The starting design is a 65-residue minibinder with four helices, modelled against a DarT domain-containing protein from Gammaproteobacteria.

Target sequence: MTVKDALLRKNISEVLHFTTNRGLVGALAARALLSRAQLPKEKLLEHVLHLNSQYRAEAQPYFDKQEHWLDFVNLSISAVNSRFFSISRRWHLHEDIWWTILSFDSVIATHDGVRFATTNNSYEHCERGHGEAGFEQLFKPSISCKGSWVVYRKNRPSNLPTCEQAEILYPRSLSIDYLRKVYVANTEAQDIVVGWLEEFDVKDVHAVVEPSKFEGIPNR

Starting binder: MTLEEIAEQAPHGEPFDVLEILQEYMDENEDKMTPEEIKEAEKIAVFLMFMLGMITPNDFEEMVK

Modelled complex:
């Protein structure tokens, strides 16, 4: 059994990442979603120092503990992580920010170096794996998250992992060659995205108005 | 707890837990906060979201401008 066989059997056609309109332009310009490790350390340190480093001990020991996961792009399977998105959409610094959902061909789950996390990768009981066996772990009848919290699959559709916070971890950067759709909430955003796709010469990608996609399909 | 205390926890605590505390703080206090205090809270949130992998480097750079 392979990851490809599992994707077909579970009817999983897409892997998602939400980003802002500005993050989308950045991804089109770079022709990839970049991992966190590709941010120059100087820019991150400037942000930390600006927030008054006297009261914020350097986060370096915490970064060191999580360092190798910074080399990965975080993605969700078939639906956005609704908990992450509800938090993210609350926090933006500019009035002209709007959200997009990037939909990649699920074939990327078969690529070398891809890892699977059963829940939020920061959670105490998160299990990670690779290959078909690691992928199948995301669909178990129950997933332990943190403390005594357990998420149960119940009658959740086959294309959704048991925990809504399950992740595909893609190494280094994810090429937009695998991008297939950009979900947006309205036709004005759709028109803008179509223009950007043309401007950046990005082919075989459709801007799709689907406001319900932004709700996710929670399971807690 | 105060915004300063939450900011102090950001580099030390579990990032998702601190982010949830910050959201509760905002739910309680946002209508009483200055624009500068709201901006400081947003910068703390952006840092935590970045560390959690919720946003990309491009999102981070745009959000902190």
């Amino acid at each position: 059994m392979t990851v490809k066989d599992a994707l077909l059997r579970k009817n999983i056609s897409e892997v998602l990442h939400f980003t802002t309109n500005r993050g989308l332009v950045g991804a089109l310009a770079a022709r990839a979603l970049l991992s966190r490790a590709q941010l120059p350390k100087e820019k991150l340190l400037e942000h930390v120092l600006h927030l008054n480093s006297q009261y914020r001990a350097e986060a370096q020991p915490y970064f060191d503990k999580q360092e190798h996961w910074l080399d990965f792009v975080n993605l969700s399977i078939s639906a956005v992580n609704s908990r992450f998105f509800s938090i993210s959409r609350r926090w933006h610094l500019h009035e002209d920010i709007w959200w997009t959902i990037l939909s990649f061909d699920s074939v990327i789950a078969t690529h070398d170096g891809v890892r699977f996390a059963t829940t939020n990768n920061s959670y105490e009981h998160c299990e990670r794996g690779h290959g078909e066996a690691g992928f199948e772990q995301l669909f178990k009848p129950s997933i332990s998250c943190k403390g005594s919290w357990v998420v149960y699959r119940k009658n959740r559709p086959s294309n959704l992992p048991t925990c809504e916070q399950a992740e595909i971890l893609y190494p280094r950067s994810l090429s937009i060659d695998y991008l297939r759709k950009v979900y947006v909430a309205n036709t004005e955003a759709q028109d803008i995205v179509v223009g950007w796709l043309e401007e950046f010469d990005v082919k075989d990608v459709h801007a799709v108005v689907e406001p319900s996609k932004f709700e996710g399909i929670p399971n807690r | 707890m105060t915004l300063e205390e939450i900011a102090e926890q950001a580099p030390h605590g579990e990032p998702f837990d601190v982010l949830e505390i910050l959201q509760e703080y905002m739910d309680e206090n946002e209508d009483k906060m200055t624009p500068e205090e709201i901006k400081e809270a947003e910068k703390i949130a952006v840092f935590l979201m970045f560390m959690l992998g919720m946003i990309t480097p491009n999102d981070f750079e745009e959000m902190v401008k």

The binder's second helix lies along target R83, F84, I87, R90 and W91. Its third helix reaches from target W91 across to L44, H47 and F63, while its fourth sits by target L39 and the polar pair T19 and T20.

All structures and binding changes here come from computation, and none has been checked by experiment. Each design is compared with the parent sequence, the best one so far.

## Design 1: A41->I + F50->L

Binder A41 rests on target W91, and binder F50 on target R36, L39 and L44. What happens when the first grows and the second shrinks?

Result: The pair is predicted to be tolerated, and the parent sequence stays. I41 adds target Y55, while L50 keeps only target R36, so a gain may offset a loss.

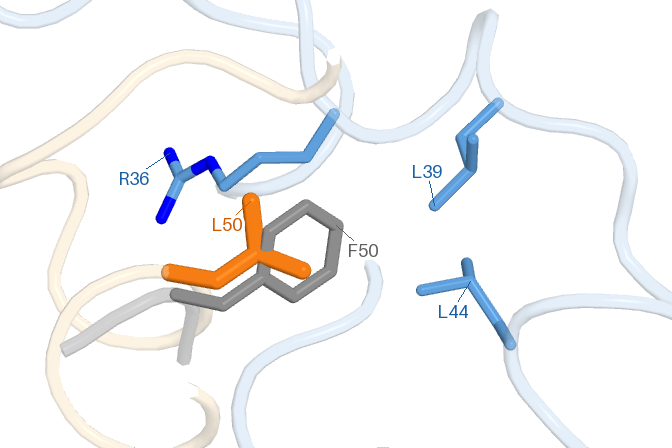
F50->L beside target R36, L39 and L44, with the old side chain gray, the new one orange and target residues blue. Throughout, dashed lines are the polar contacts of just the one model drawn; a bond that most other predictions lack is treated as absent in the text.

## Design 2: P11->I + K43->G + I44->V

Binder P11, in the first helix, grazes target A59 and Y62. In the third helix, binder K43 lies against target H47 and L51, its backbone hydrogen bonding to H47, and binder I44 skims L51. How do these three substitutions fare?

Result: Predicted affinity rises, and this becomes the parent sequence. I11 settles against target Y55, E58 and A59, while G43 and V44 make no lasting contact. The new hydrophobic packing may explain the gain, but no substitution is tested separately.

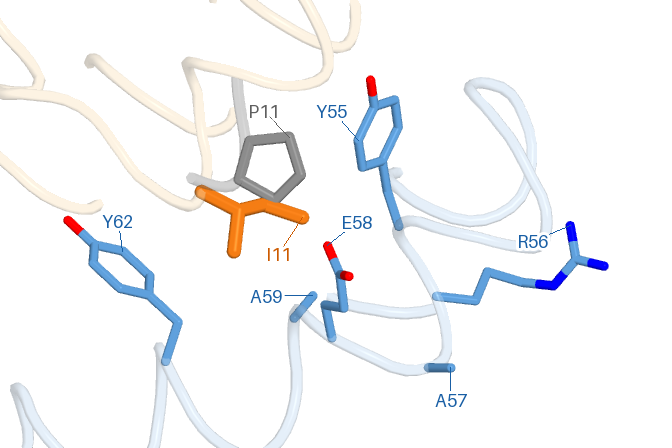
P11->I with target Y55, E58, A59 and Y62.

## Design 3: Q9->E

Binder Q9, in the first helix, has no consistent partner on the target. Does a negative charge here matter?

Result: Predicted affinity is about level, and the substitution is not kept. E9 also stays off the target, which probably explains the indifference.

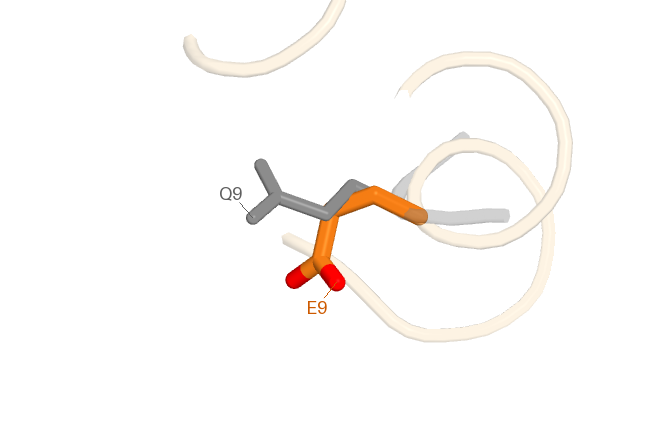
Q9->E, with no target residue near enough to draw.

## Design 4: Q23->N + N58->D + D59->E

Binder Q23 leans on target I87 and R90. In the fourth helix, binder N58 hydrogen bonds to the target backbone at G26, A32 and L34, and binder D59 bonds to target T19. What do three close chemical relatives do?

Result: Together they are predicted to be tolerated, leaving the parent sequence in place. N23 gains a hydrogen bond to target W91, and E59 one to the backbone of target T20. D58 loses its predecessor's bonds, plausibly because aspartate cannot donate to backbone carbonyls, and this may cancel the gains.

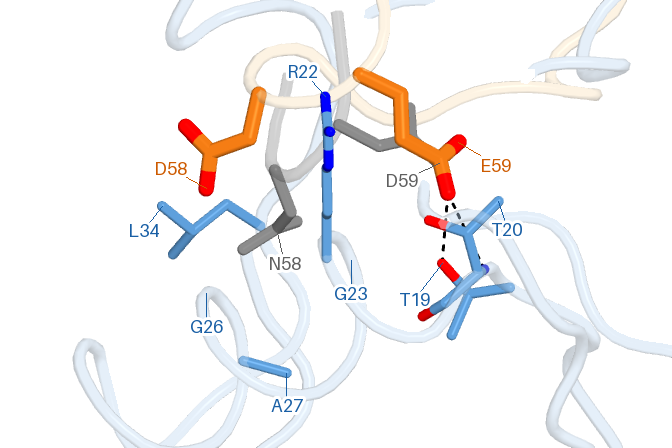
N58->D + D59->E among target T19, T20, G23, G26 and L34.

## Design 5: I55->E + F60->L

Binder loop residue I55 brushes target R36 and H92, while binder F60 presses on target L39, L44 and H47. What comes of a charged loop and a smaller hydrophobe?

Result: The modelled interface is about as good as before, and neither substitution is retained. E55 hydrogen bonds to target H92, but L60 no longer reaches target L44, perhaps an even trade.

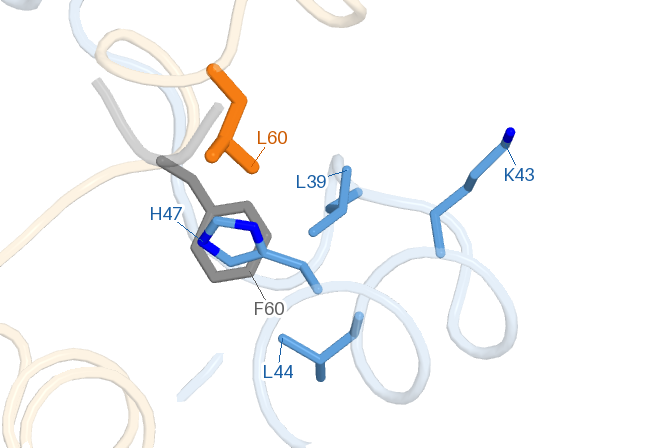
F60->L next to target L39, K43, L44 and H47.

## Design 6: I55->Q

What if binder I55, with its light touch on target R36 and H92, becomes a neutral polar residue?

Result: Predicted affinity falls, so isoleucine stays. Q55 is just as loosely engaged, and binder contacts with target R22, H47 and S122 fade elsewhere. It lacks the hydrogen bond that E55 makes, but the local contacts offer no clear explanation.

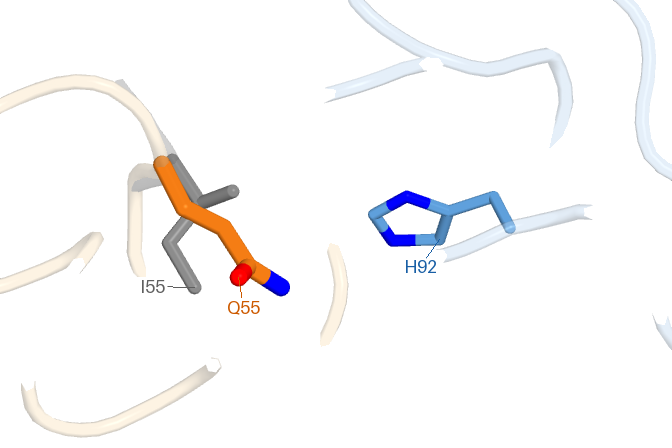
I55->Q near target H92.

## Design 7: G53->E + M63->I

Binder G53 sits in a loop at the edge of target R36 and N74, and binder M63 lies on target H92. How does the interface respond to replacing both?

Result: The modelled interface deteriorates, and the pair is dropped. E53 meets target R36, V73 and N74, bonding to the N74 backbone, while I63 moves to target L39 and K43. Packing on target W91, L44 and R22 thins elsewhere, suggesting that the new contacts come at the cost of the overall fit.

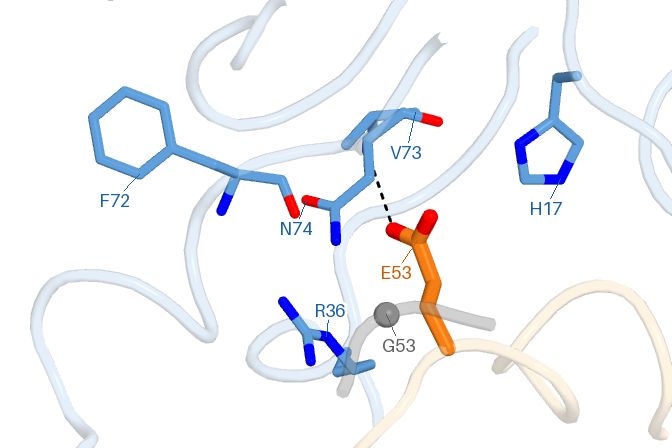
G53->E with target R36, V73 and N74.

## Design 8: L52->D

Binder L52, at the end of the third helix, lightly contacts target R36, N74, F84, N120 and S122. How does aspartate do in these mixed surroundings?

Result: The substitution is predicted to be damaging and is discarded. D52 hydrogen bonds to target N120, but that may not repay the cost of stripping water from a charged group. Binder N58 also loses its bond to target A32.

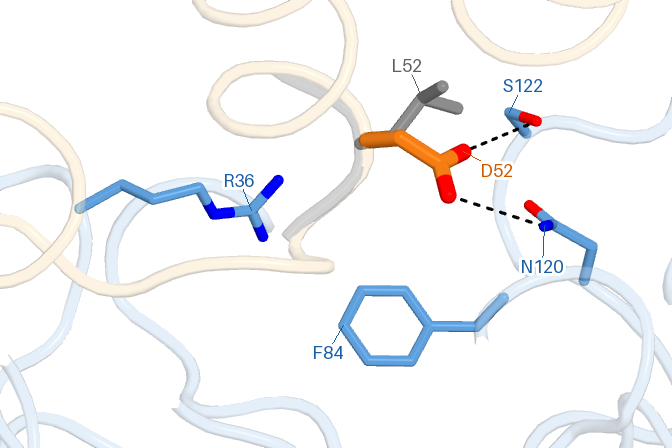
L52->D amid target R36, F84, N120 and S122.

## Design 9: P15->D

Binder P15 opens the second helix and rests on target S122. What does an acid do here?

Result: Predicted affinity hardly moves, and proline remains. D15 has no stable target contact. Binder H12 gains a hydrogen bond to target Y62, while binder E14 approaches the like charge of target E67, effects that may balance.

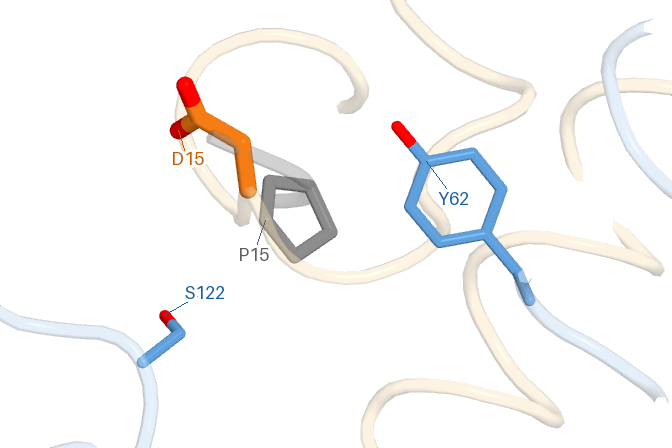
P15->D beside target Y62 and S122.

## Design 10: E14->K

Binder loop residue E14 just reaches target S122 and E124. What follows from reversing its charge?

Result: The reversal is predicted to be damaging and is not adopted. K14 does form a salt bridge with target E124, but binder A41 leaves target W91 and binder N58 loses its bond to target G26. Exposed salt bridges are often worth little, so the distant losses may dominate.

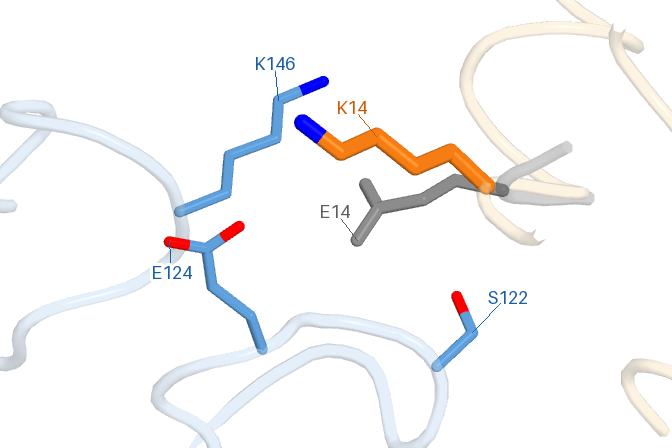
E14->K with target S122, E124 and K146.

## Design 11: D59->E

Binder D59 hydrogen bonds to target T19 and lies against target G23. What does lengthening this acid do on its own?

Result: The substitution is predicted to be advantageous and joins the parent sequence. E59 keeps both contacts and adds hydrogen bonds to target T20, including its backbone. The extra methylene probably supplies the reach. In design 4, the accompanying substitutions may have masked this benefit.

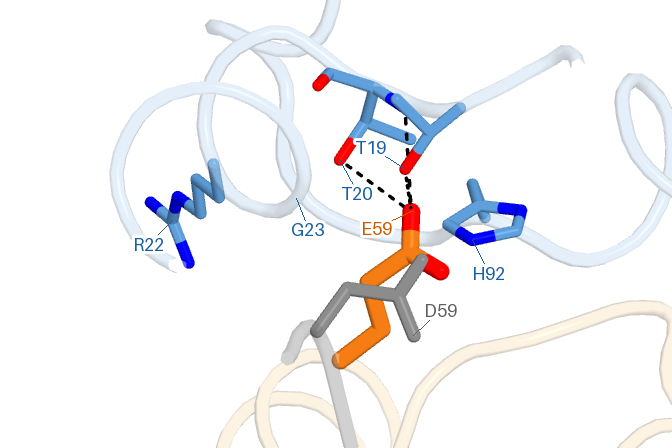
D59->E alongside target T19, T20 and G23.

## Design 12: F16->A + F50->Q + N58->K

Binder F16 nestles among target R83, F84, I87 and Y123, and binder F50 covers target R36, L39 and L44. Binder N58 now only skirts target R22, G23 and G26. What is the effect of changing all three?

Result: Predicted affinity falls sharply, and the parent sequence stands. A16 retains only target F84. Q50 loses target L39, though its backbone bonds to target R36, and K58 rests on target G26. Lost hydrophobic packing is a likely cause, but the three effects cannot be separated.

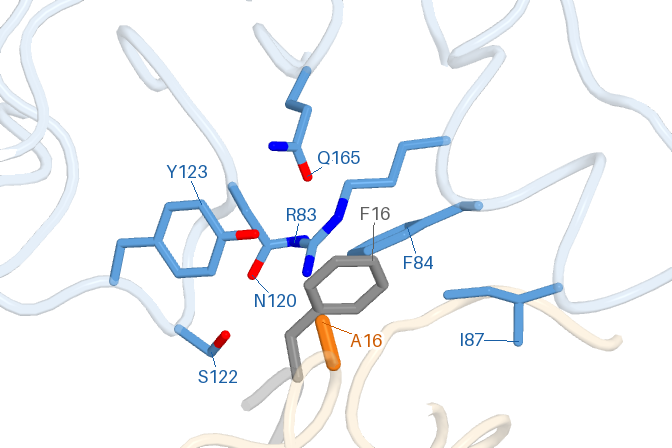
F16->A facing target R83, F84, I87 and Y123.

## Design 13: G43->A + V64->E

Both binder residues meet target H47, G43 through a backbone hydrogen bond and V64 through packing. How much rests on these two positions?

Result: The pair is predicted to be tolerated but is not carried forward. A43 loses the bond and grazes target V48, and E64 makes only faint contact with target H47. Renewed contact between binder N58 and target G26 may compensate.

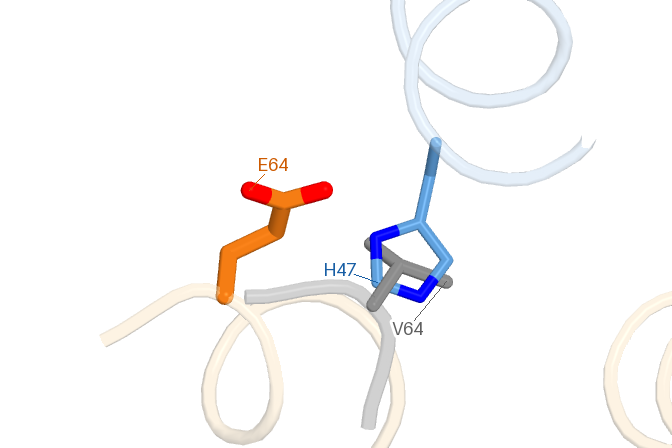
V64->E by target H47, with the old binder superimposed on the new pose.

## Design 14: T56->A

Binder loop residue T56 makes glancing contact with target H17 and L33. Does trimming it change anything?

Result: Predicted affinity holds about steady, and threonine stays. A56 remains on the fringe of target H17, L33 and L34, suggesting that this side chain contributes little.

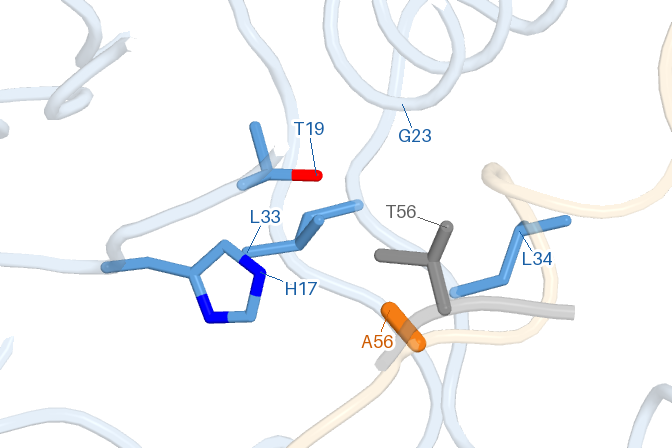
T56->A near target H17, L33 and L34.

## Design 15: H12->K

Binder H12, in the first helix, lies against target E58. What does a positive charge do beside that acid?

Result: Lysine is predicted to be tolerated, with no change of parent sequence. K12 forms a salt bridge with target E58, which perhaps only matches the value of the histidine packing it replaces.

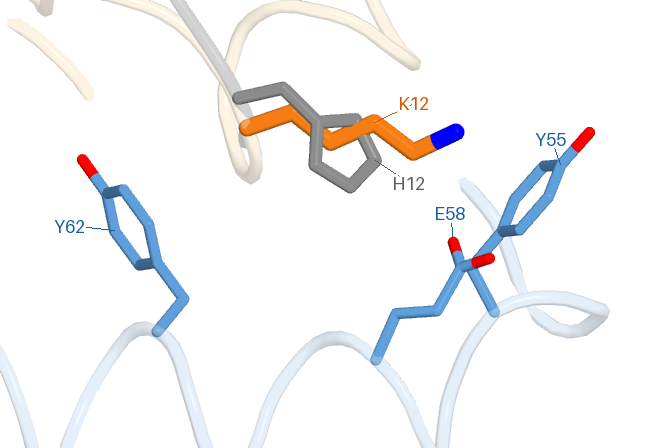
H12->K with target Y55, E58 and Y62.

## Design 16: F16->M + Q23->N

In the second helix, binder F16 contacts target R83, F84, I87 and Y123, and binder Q23 leans on target R90. How do a flexible hydrophobe and a shorter amide fare?

Result: The modelled interface improves, and both substitutions are kept. M16 preserves the phenylalanine's partners, while N23 stays on target R90 and adds a hydrogen bond to target W91. That bond or methionine's adaptable shape could be responsible. Neither substitution is tested alone, and the same bond appears in design 4 without a net gain.

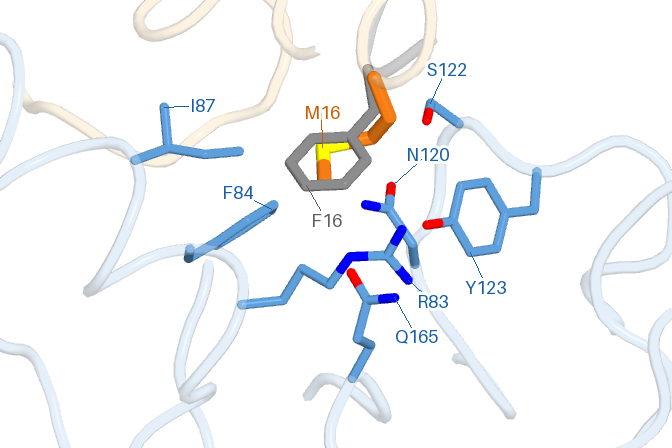
F16->M among target R83, F84, I87 and Y123.

## What this target wants

Design 16 is the best overall, with predicted binding far better than at the start. It carries P11->I + F16->M + Q23->N + K43->G + I44->V + D59->E.

Final binder: MTLEEIAEQAIHGEPMDVLEILNEYMDENEDKMTPEEIKEAEGVAVFLMFMLGMITPNEFEEMVK

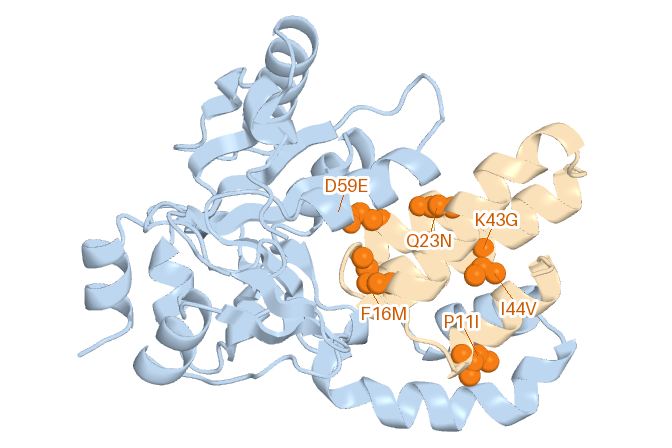
The final complex, with the target pale blue, the binder pale orange and side chains that differ from the start as orange spheres.

The predictions favor broad hydrophobic coverage. Binder M16, L19, M49 and M54 cover the patch around target F84 and I87, while binder L22, M26, A41 and A45 surround target W91. Binder F47, F50, P57 and F60 line the surface around target L39 and L44, and binder I11 reaches target Y55. Position 16 appears to suit a large nonpolar side chain, and leucine is tolerated at 50 or 60 in the combinations tried.

They also favor polar side chains of suitable length. The clearest case is glutamate at binder 59, reaching toward target T19 and its neighbors, while asparagine at binder 23 has less direct support. Binder acids at 17, 20, 27, 30 and 61 pair with target K146, R83, R90 and K43, although no design tests their importance.

The predictions argue against aspartate at binder 52, glutamine at 55 and lysine at 14, and against the combinations that strip hydrophobic bulk from 16 and 50 or replace loop glycine 53. A new salt bridge or hydrogen bond is not enough by itself: the favored designs add contacts while keeping the main hydrophobic patches covered.